# Variants of an antibody Fv against ribosomal protein eS24

Target, small ribosomal subunit protein eS24 from Methanobacteriales: MEIKIIEKKENPLLNRTEIKFECEYPAEGTPNILDVKHKLVALEDSSNDLLVVDNMKPNYGVATAVGLAKIYDSIEKLNEIETKAVIAKNEEPAEEVAEEAEDAE

Starting Fv: VH: QVQLVQSGAEVKKPGASVKVSCKASGYNFTRSRIHWVRQAPGQGLEWVGWIIPYYDLTFYAQKFRGRVTMTRDTSISTAYMELSRLRSDDTAVYYCARSPRRGPRSLLDYWGRGTLVTVSS VL: QAVLTQPPSVSGAPGQRVTISCTGSSSNIGPHSSVHWYQQLPGTAPKLLIYGDDQRPSGVPDRFSGSKSGTSASLAITGLQAEDEADYYCQSFDIFTLAFVFGGGTQLTVL

Computed backbone of the complex, before any changes:
Amino acid sequence: MEIKIIEKKENPLLNRTEIKFECEYPAEGTPNILDVKHKLVALEDSSNDLLVVDNMKPNYGVATAVGLAKIYDSIEKLNEIETKAVIAKNEEPAEEVAEEAEDAE
Amino acid sequence: QVQLVQSGAEVKKPGASVKVSCKASGYNFTRSRIHWVRQAPGQGLEWVGWIIPYYDLTFYAQKFRGRVTMTRDTSISTAYMELSRLRSDDTAVYYCARSPRRGPRSLLDYWGRGTLVTVSS
Amino acid sequence: QAVLTQPPSVSGAPGQRVTISCTGSSSNIGPHSSVHWYQQLPGTAPKLLIYGDDQRPSGVPDRFSGSKSGTSASLAITGLQAEDEADYYCQSFDIFTLAFVFGGGTQLTVL
Repeated sequence: MEIKIIEKKENPLLNRTEIKFECEYPAEGTPNILDVKHKLVALEDSSNDLLVVDNMKPNYGVATAVGLAKIYDSIEKLNEIETKAVIAKNEEPAEEVAEEAEDAE
Repeated sequence: QVQLVQSGAEVKKPGASVKVSCKASGYNFTRSRIHWVRQAPGQGLEWVGWIIPYYDLTFYAQKFRGRVTMTRDTSISTAYMELSRLRSDDTAVYYCARSPRRGPRSLLDYWGRGTLVTVSS
Repeated sequence: QAVLTQPPSVSGAPGQRVTISCTGSSSNIGPHSSVHWYQQLPGTAPKLLIYGDDQRPSGVPDRFSGSKSGTSASLAITGLQAEDEADYYCQSFDIFTLAFVFGGGTQLTVL
């Protein structure tokens, strides 16, 4: 699966960066939202706590989807502004949280 | 101790390919990002790309797209960089370097000793 | 071409202070990107010297310091010693190209 950044805009009123992207997945199924999130976090040099993927809309007749992601300046701002539905879709599995704790040494 | 142990020097002809290895120890290999950085003789550092072993996720510098492939074998904690269609100006020392899973963003905190790749006719 | 601009060389006498500049753009040096510094002794791999603009890892003497202002960063070395003779590189992340970027390097000579 490949991600292309279409547009990147800072929103200083909401303390976040807004990213429009296209995801290409020829000969694959529609990608999982967390897989898209983790790739975006890596590409943007961000963190799992600050980036959310809002929605992805598959394009008819082709193996692509267009989506919106947001990178907040802080966890506090993310929790203040973002909807509970979006937060829930971006929630990390419990086993990944435990593995991060092991790496803290 | 965090260690990155690289494969030995290689001599190649133009048009060939080279595959350099980087074996990691002393940390969780799968979750930390491994970068490849090269340095031509007497020149500066040039970023080639990165891989995150857990996701098999890669991103390459524009200059190398289409010629470089980064892979890994998690069972032996080893990352690989393969560069194809070699030219004489690909002669360089190729380093692997780790970005920590936690800590400052964009940081390269531990480096391998480098692998010299010489491309000559 | 290096993305970040450093002077090609600097020199100083033992005990003196030298500074090494690193100039970029708002996309790679600014509030969104940290600047890191690496020391490369002759014939060796680069080693982390300063991270996060101004932080010293354990084992780096406090005579090494970093700073960042606007689109420029600076490495300062006080009490210059012969073993400081090396190449020094700055490095950051460019939020536009999504690339990890280095300065061209600065060769420090101790007179």

Binder residues are marked HC (heavy chain) or LC (light chain), and unmarked residues belong to the target. Numbering is sequential along each chain. All structures and changes in binding are computed, not measured.

The site centres on a helix bearing His38, Lys39, Ala42, Leu43 and Glu44, followed by the loop residue Asp45. HC arginines also reach an acidic C-terminal helix, while the LC meets Lys8 and Glu10 on a strand. Each trial modifies the template, the best design so far, beginning with the starting Fv.

## 1. HC Y55L + HC S106E

HC Tyr55 in CDR-H2 rests against His38 and hydrogen-bonds to it, while HC Ser106 in CDR-H3 bonds to Asp45 through its backbone. Predicted binding by the variant falls far behind that of the template. No reliable pose emerges, so neither change can be blamed alone, although a glutamate beside Asp45 could be repelled.

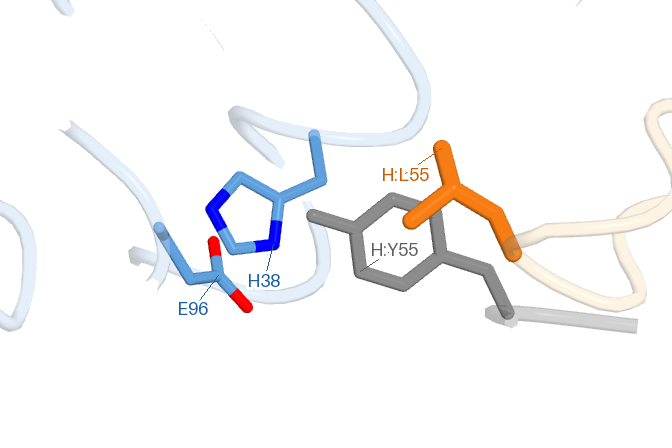
HC Y55L is shown near His38 and Glu96, with the old side chain gray, the new one orange and target residues blue. In every panel, a dashed line is a polar contact in that particular model; some don't hold up in repeat predictions, and the text doesn't count them.

## 2. HC Y55F

This change removes the hydroxyl from HC Tyr55, the hydrogen-bond partner of His38. Modelled binding is essentially unaffected, and the tyrosine stays. The phenylalanine ring still lies against His38, suggesting that the hydrogen bond adds little.

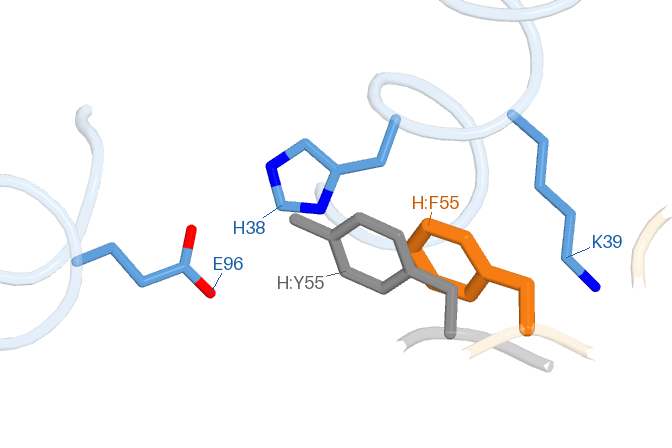
HC Y55F is shown with His38, Lys39 and Glu96.

## 3. HC S106G

HC Ser106, whose backbone bonds to Asp45, loses its side chain. The prediction is greatly enhanced binding, and the variant becomes the template. The backbone bond survives, HC Arg105 trades its bond to the Asp45 backbone for a salt bridge with Glu44, LC Phe100 meets Asp45, and LC His32 bonds to Asp73. Glycine's size or flexibility probably lets the loop settle more favorably.

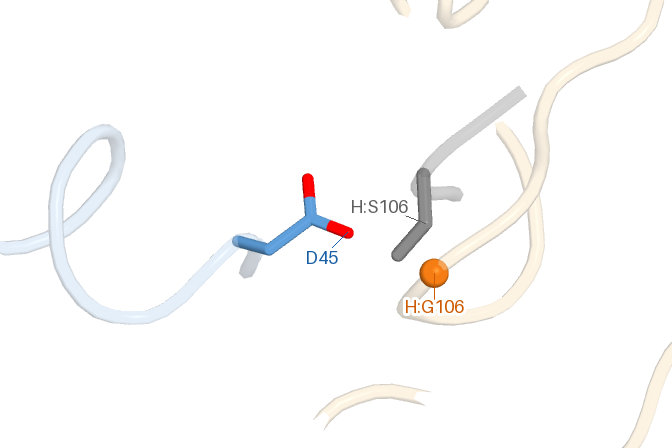
HC S106G is shown with Asp45.

## 4. HC R33K + HC L57M

HC Arg33 in CDR-H1 bonds to the Ala42 backbone and pairs with Asp45, while HC Leu57 in CDR-H2 touches Lys39. Predicted binding surpasses that of the template, and both changes are carried forward. Lysine keeps those polar interactions, and methionine spreads across Lys39, Ala42 and Leu43. Broader nonpolar contact may help, but the contributions cannot be separated.

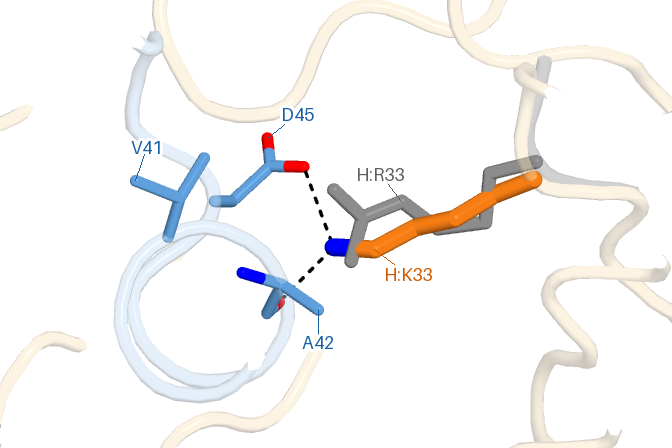
HC R33K is shown with Val41, Ala42 and Asp45.

## 5. LC F93N

LC Phe93 in CDR-L3 lies against Glu44 and Asp45. With asparagine here, computed binding suffers, and the change is dropped. The smaller side chain only grazes these residues, and HC Tyr55 loses contact with His38. The ring may help seat the whole Fv.

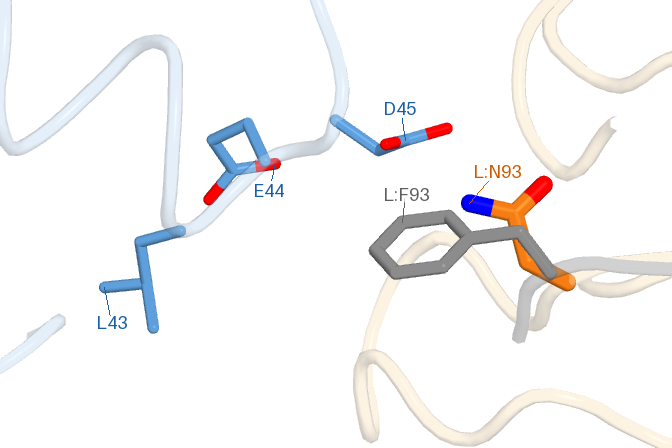
LC F93N is shown with Leu43, Glu44 and Asp45.

## 6. HC W50L

HC Trp50 in CDR-H2 covers Ala42 and Leu43. Leucine is predicted to reduce binding sharply, so tryptophan stays. Leucine makes no lasting target contact, and HC Lys33 and HC Met57 also lose Ala42. Hydrophobicity alone seems insufficient without the indole's reach.

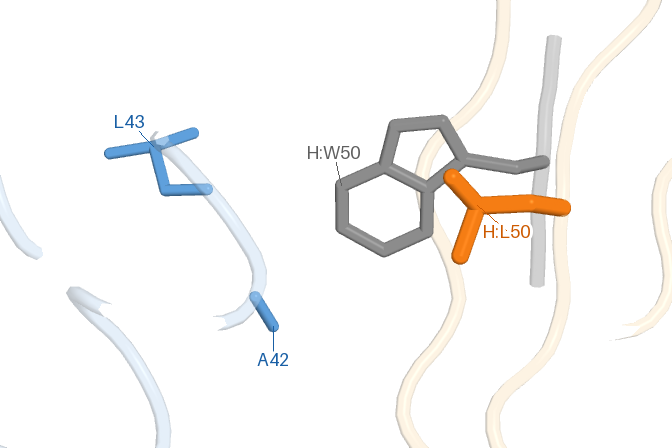
HC W50L is shown with Ala42 and Leu43.

## 7. HC R102E

This change reverses the charge of HC Arg102, a CDR-H3 residue paired with Asp49 and Glu100. Predicted binding resembles that of the template, which is retained. Glutamate finds no stable partner, implying that these salt bridges contribute little, perhaps because water competes for them.

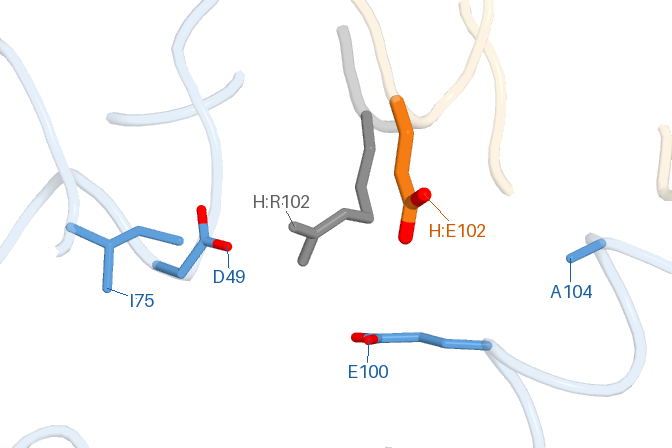
HC R102E is shown with Asp49, Ile75, Glu100 and Ala104.

## 8. LC H32R

LC His32 in CDR-L1 touches and hydrogen-bonds to Glu10. With arginine, modelled binding hardly moves, and histidine stays. Salt bridges form with Glu10 and Asp73, while HC Arg102 loses its bridge to Glu100. The cost of desolvating the charges may cancel their attraction.

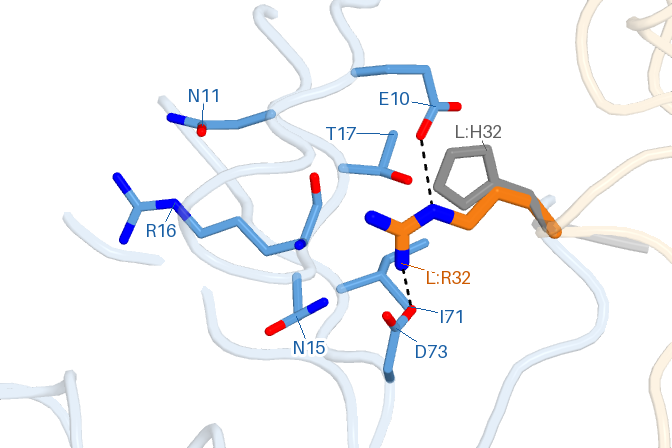
LC H32R is shown with target residues including Glu10 and Asp73.

## 9. HC I52L

HC Ile52 in CDR-H2 sits against Ala42. Its isomer leucine is predicted to enhance binding and enters the template. Leucine only brushes Ala42, but HC Tyr55 gains contact with Lys39 and Asp35, hydrogen-bonding to the latter. HC Met57 loses Ala42, and HC Arg31 its bridge to Glu99. The benefit may be indirect, with the relocated branch letting the loop fit the helix better.

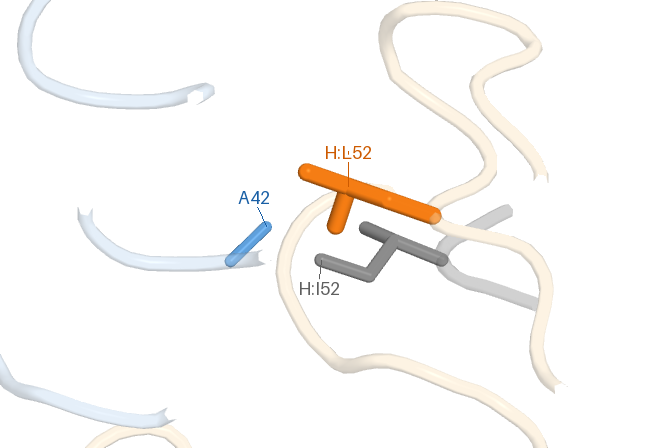
HC I52L is shown with Ala42.

## 10. HC T30R + HC R101I

HC Thr30 in CDR-H1 has no regular target partner, whereas HC Arg101 in CDR-H3 pairs with Glu96 and Asp103 and rests on Glu100 and Asp103. Predicted binding is close to the template's, and neither change is kept. HC Arg30 remains unengaged, and HC Ile101 preserves the packing. New bonds from HC Asn28 to Asp103 and HC Arg31 to Glu99 might offset the lost bridges.

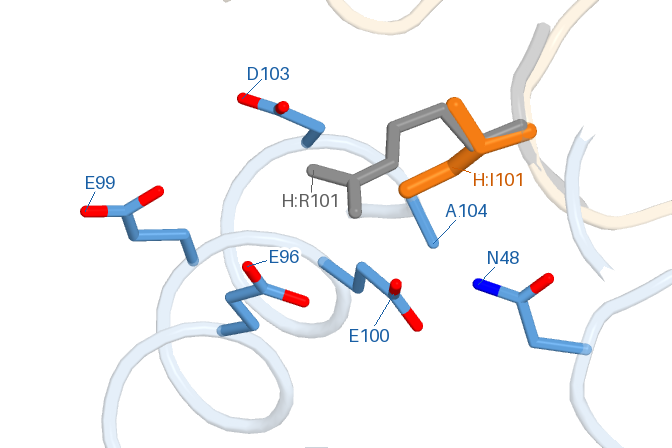
HC R101I is shown with target residues including Glu96, Glu99, Glu100 and Asp103.

## 11. HC R101E

An acid replaces HC Arg101 opposite Glu96, Glu100 and Asp103. Computed binding is largely unaffected, and the template stands. Glutamate disengages from the target, HC Asn28 loses its bond to Glu99, and HC Arg31 its bridge to Glu96. The C-terminal helix appears to offer little anchorage.

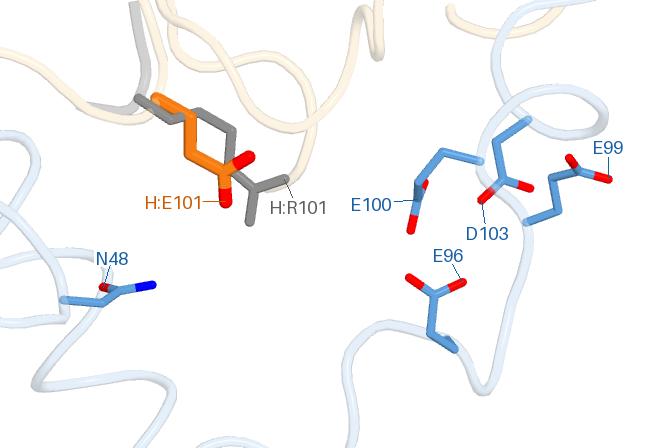
HC R101E is shown with target residues including Glu96, Glu100 and Asp103.

## 12. HC R102K

HC Arg102 now pairs with Asp49 and touches Ala104. Lysine does little to predicted binding and is not adopted. It keeps the Asp49 bridge and leans on Glu100 instead. Since glutamate is also tolerated, charge seems unimportant here.

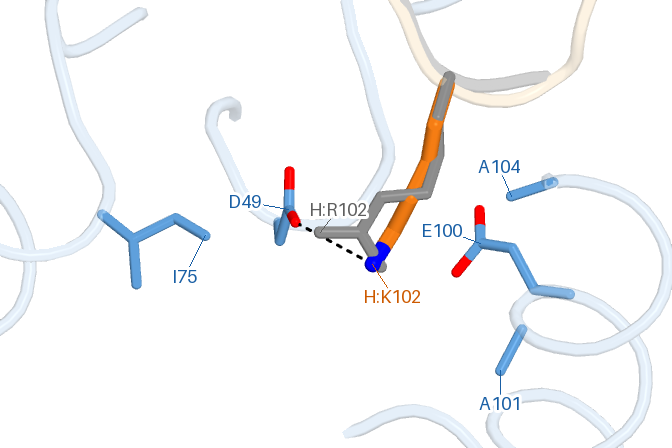
HC R102K is shown with target residues including Asp49, Glu100 and Ala104.

## 13. HC R101I

Isoleucine replaces HC Arg101, the partner of Glu96 and Asp103, this time alone. Expected binding resembles that of the template, which stays. Packing against Glu100 and Asp103 persists without the salt bridges, suggesting that their loss needs no compensation.

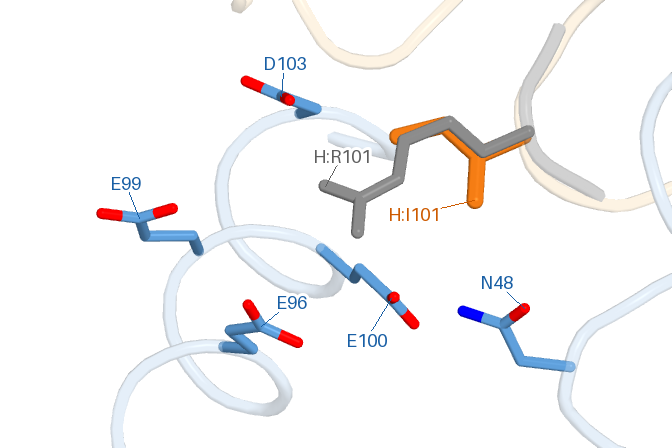
HC R101I is shown with target residues including Glu96, Glu100 and Asp103.

## 14. LC I95M

LC Ile95 in CDR-L3 hydrogen-bonds to Lys8 through its backbone. With methionine, modelled binding is about the same, and isoleucine stays. The bond persists, presumably because it does not depend on the side chain.

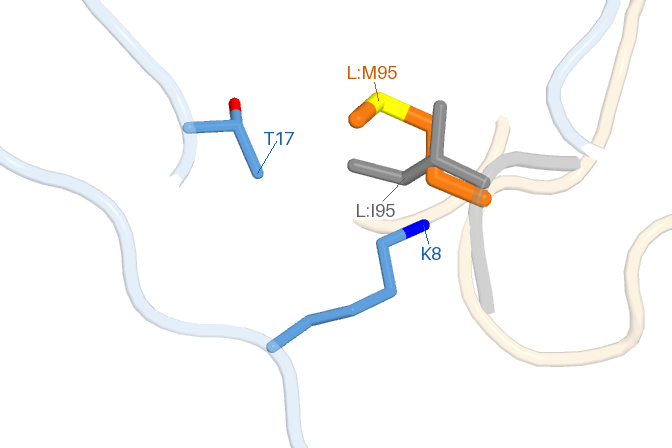
LC I95M is shown with Lys8 and Thr17.

## 15. LC F100Y

LC Phe100 in CDR-L3, which abuts Asp45, gains a hydroxyl. The prediction is no appreciable effect on binding, and the template stands. Tyrosine keeps the packing and hydrogen-bonds to Asp45, but HC Lys33 loses its salt bridge there. One polar partner may simply displace another.

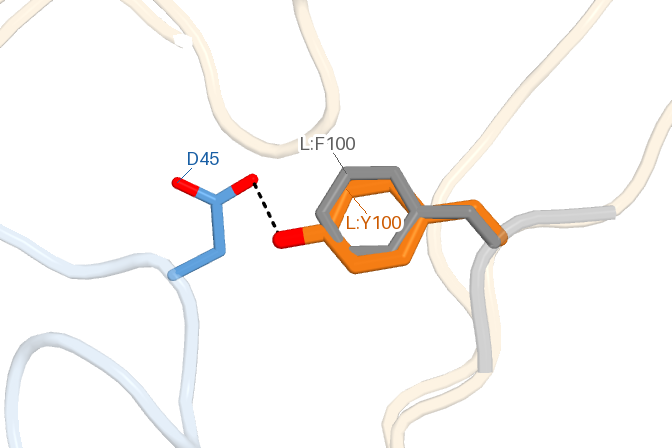
LC F100Y is shown with Asp45.

## 16. LC L98N

LC Leu98 in CDR-L3 only skims Ile5, Lys8, Leu43 and Glu44. Predicted binding by the asparagine variant is comparable to the template's, so leucine stays. Asparagine hydrogen-bonds to Lys8, Glu44 and the Leu43 backbone, possibly gaining no more than it would from water.

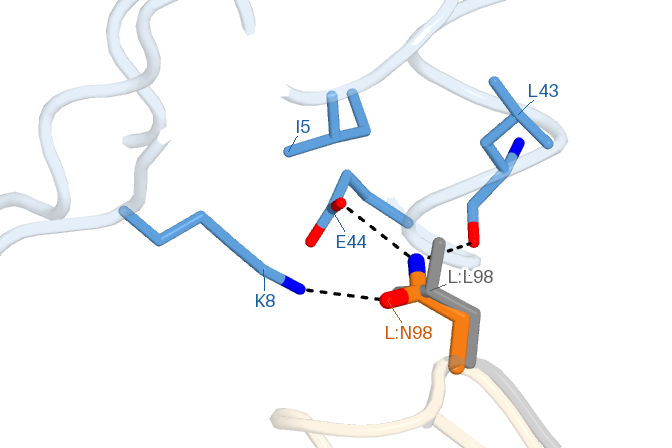
LC L98N is shown with Ile5, Lys8, Leu43 and Glu44.

## 17. LC L98R

Arginine replaces the same loosely engaged LC Leu98. Computed binding is little altered, and the change is not kept. Arginine lies along Ile5 and Leu43 and pairs with Glu44, while HC Phe59 loses Leu43. Gain and loss may balance.

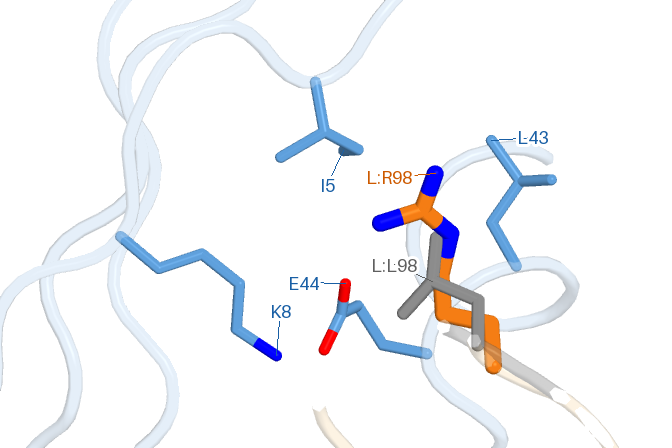
LC L98R is shown with Ile5, Lys8, Leu43 and Glu44.

## 18. LC L98W + LC F100K

LC Leu98 sits loosely by Leu43 and Glu44, and LC Phe100 rests on Asp45. Together the changes are predicted to reduce binding, and both are dropped. Tryptophan contacts Ile5, Leu43 and Glu44, hydrogen-bonding to the last, and lysine pairs with Asp45. These contacts do not explain the decline, and neither change is tested alone.

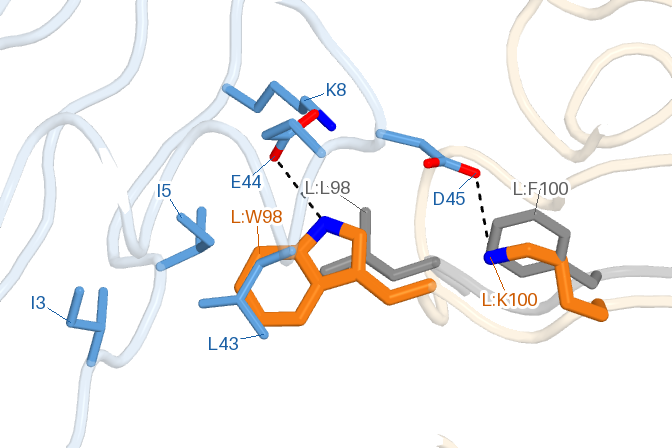
LC L98W + LC F100K is shown with target residues including Ile5, Leu43, Glu44 and Asp45.

## The resulting design and the target's preferences

The best design carries HC R33K + HC I52L + HC L57M + HC S106G and is predicted to bind far better than the starting Fv, with a confidently modelled interface.

Its sequence: VH: QVQLVQSGAEVKKPGASVKVSCKASGYNFTRSKIHWVRQAPGQGLEWVGWILPYYDMTFYAQKFRGRVTMTRDTSISTAYMELSRLRSDDTAVYYCARSPRRGPRGLLDYWGRGTLVTVSS VL: QAVLTQPPSVSGAPGQRVTISCTGSSSNIGPHSSVHWYQQLPGTAPKLLIYGDDQRPSGVPDRFSGSKSGTSASLAITGLQAEDEADYYCQSFDIFTLAFVFGGGTQLTVL

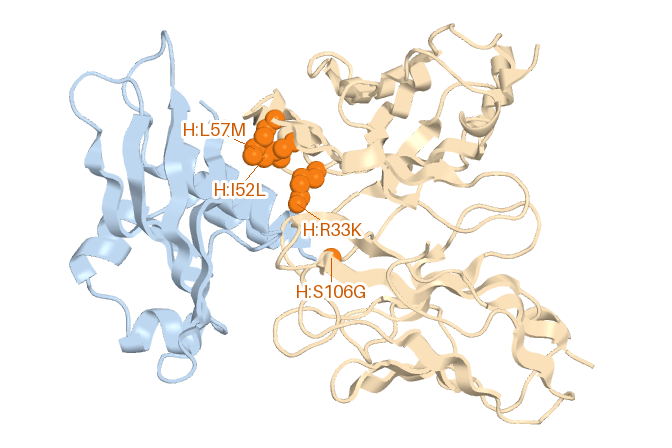
The whole complex shows the target in pale blue, the binder in pale orange and the changed side chains as orange spheres.

The predictions favor a close fit around the target segment from His38 to Asp45. Large aromatic side chains appear to carry the interface, with HC Trp50 over Ala42 and Leu43 and LC Phe93 against Glu44 and Asp45. Glycine is favored at HC 106, leucine over isoleucine at HC 52, and HC Lys33 with HC Met57 as a pair. Either tyrosine or phenylalanine serves at HC 55 in the starting Fv.

Extra polar bonds from LC 32, LC 98 or LC 100 bring no predicted gain, and HC 101 and HC 102 each tolerate charge reversal despite their acidic surroundings. The predictions argue against shrinking HC Trp50 or LC Phe93, and against the combinations HC Y55L + HC S106E and LC L98W + LC F100K.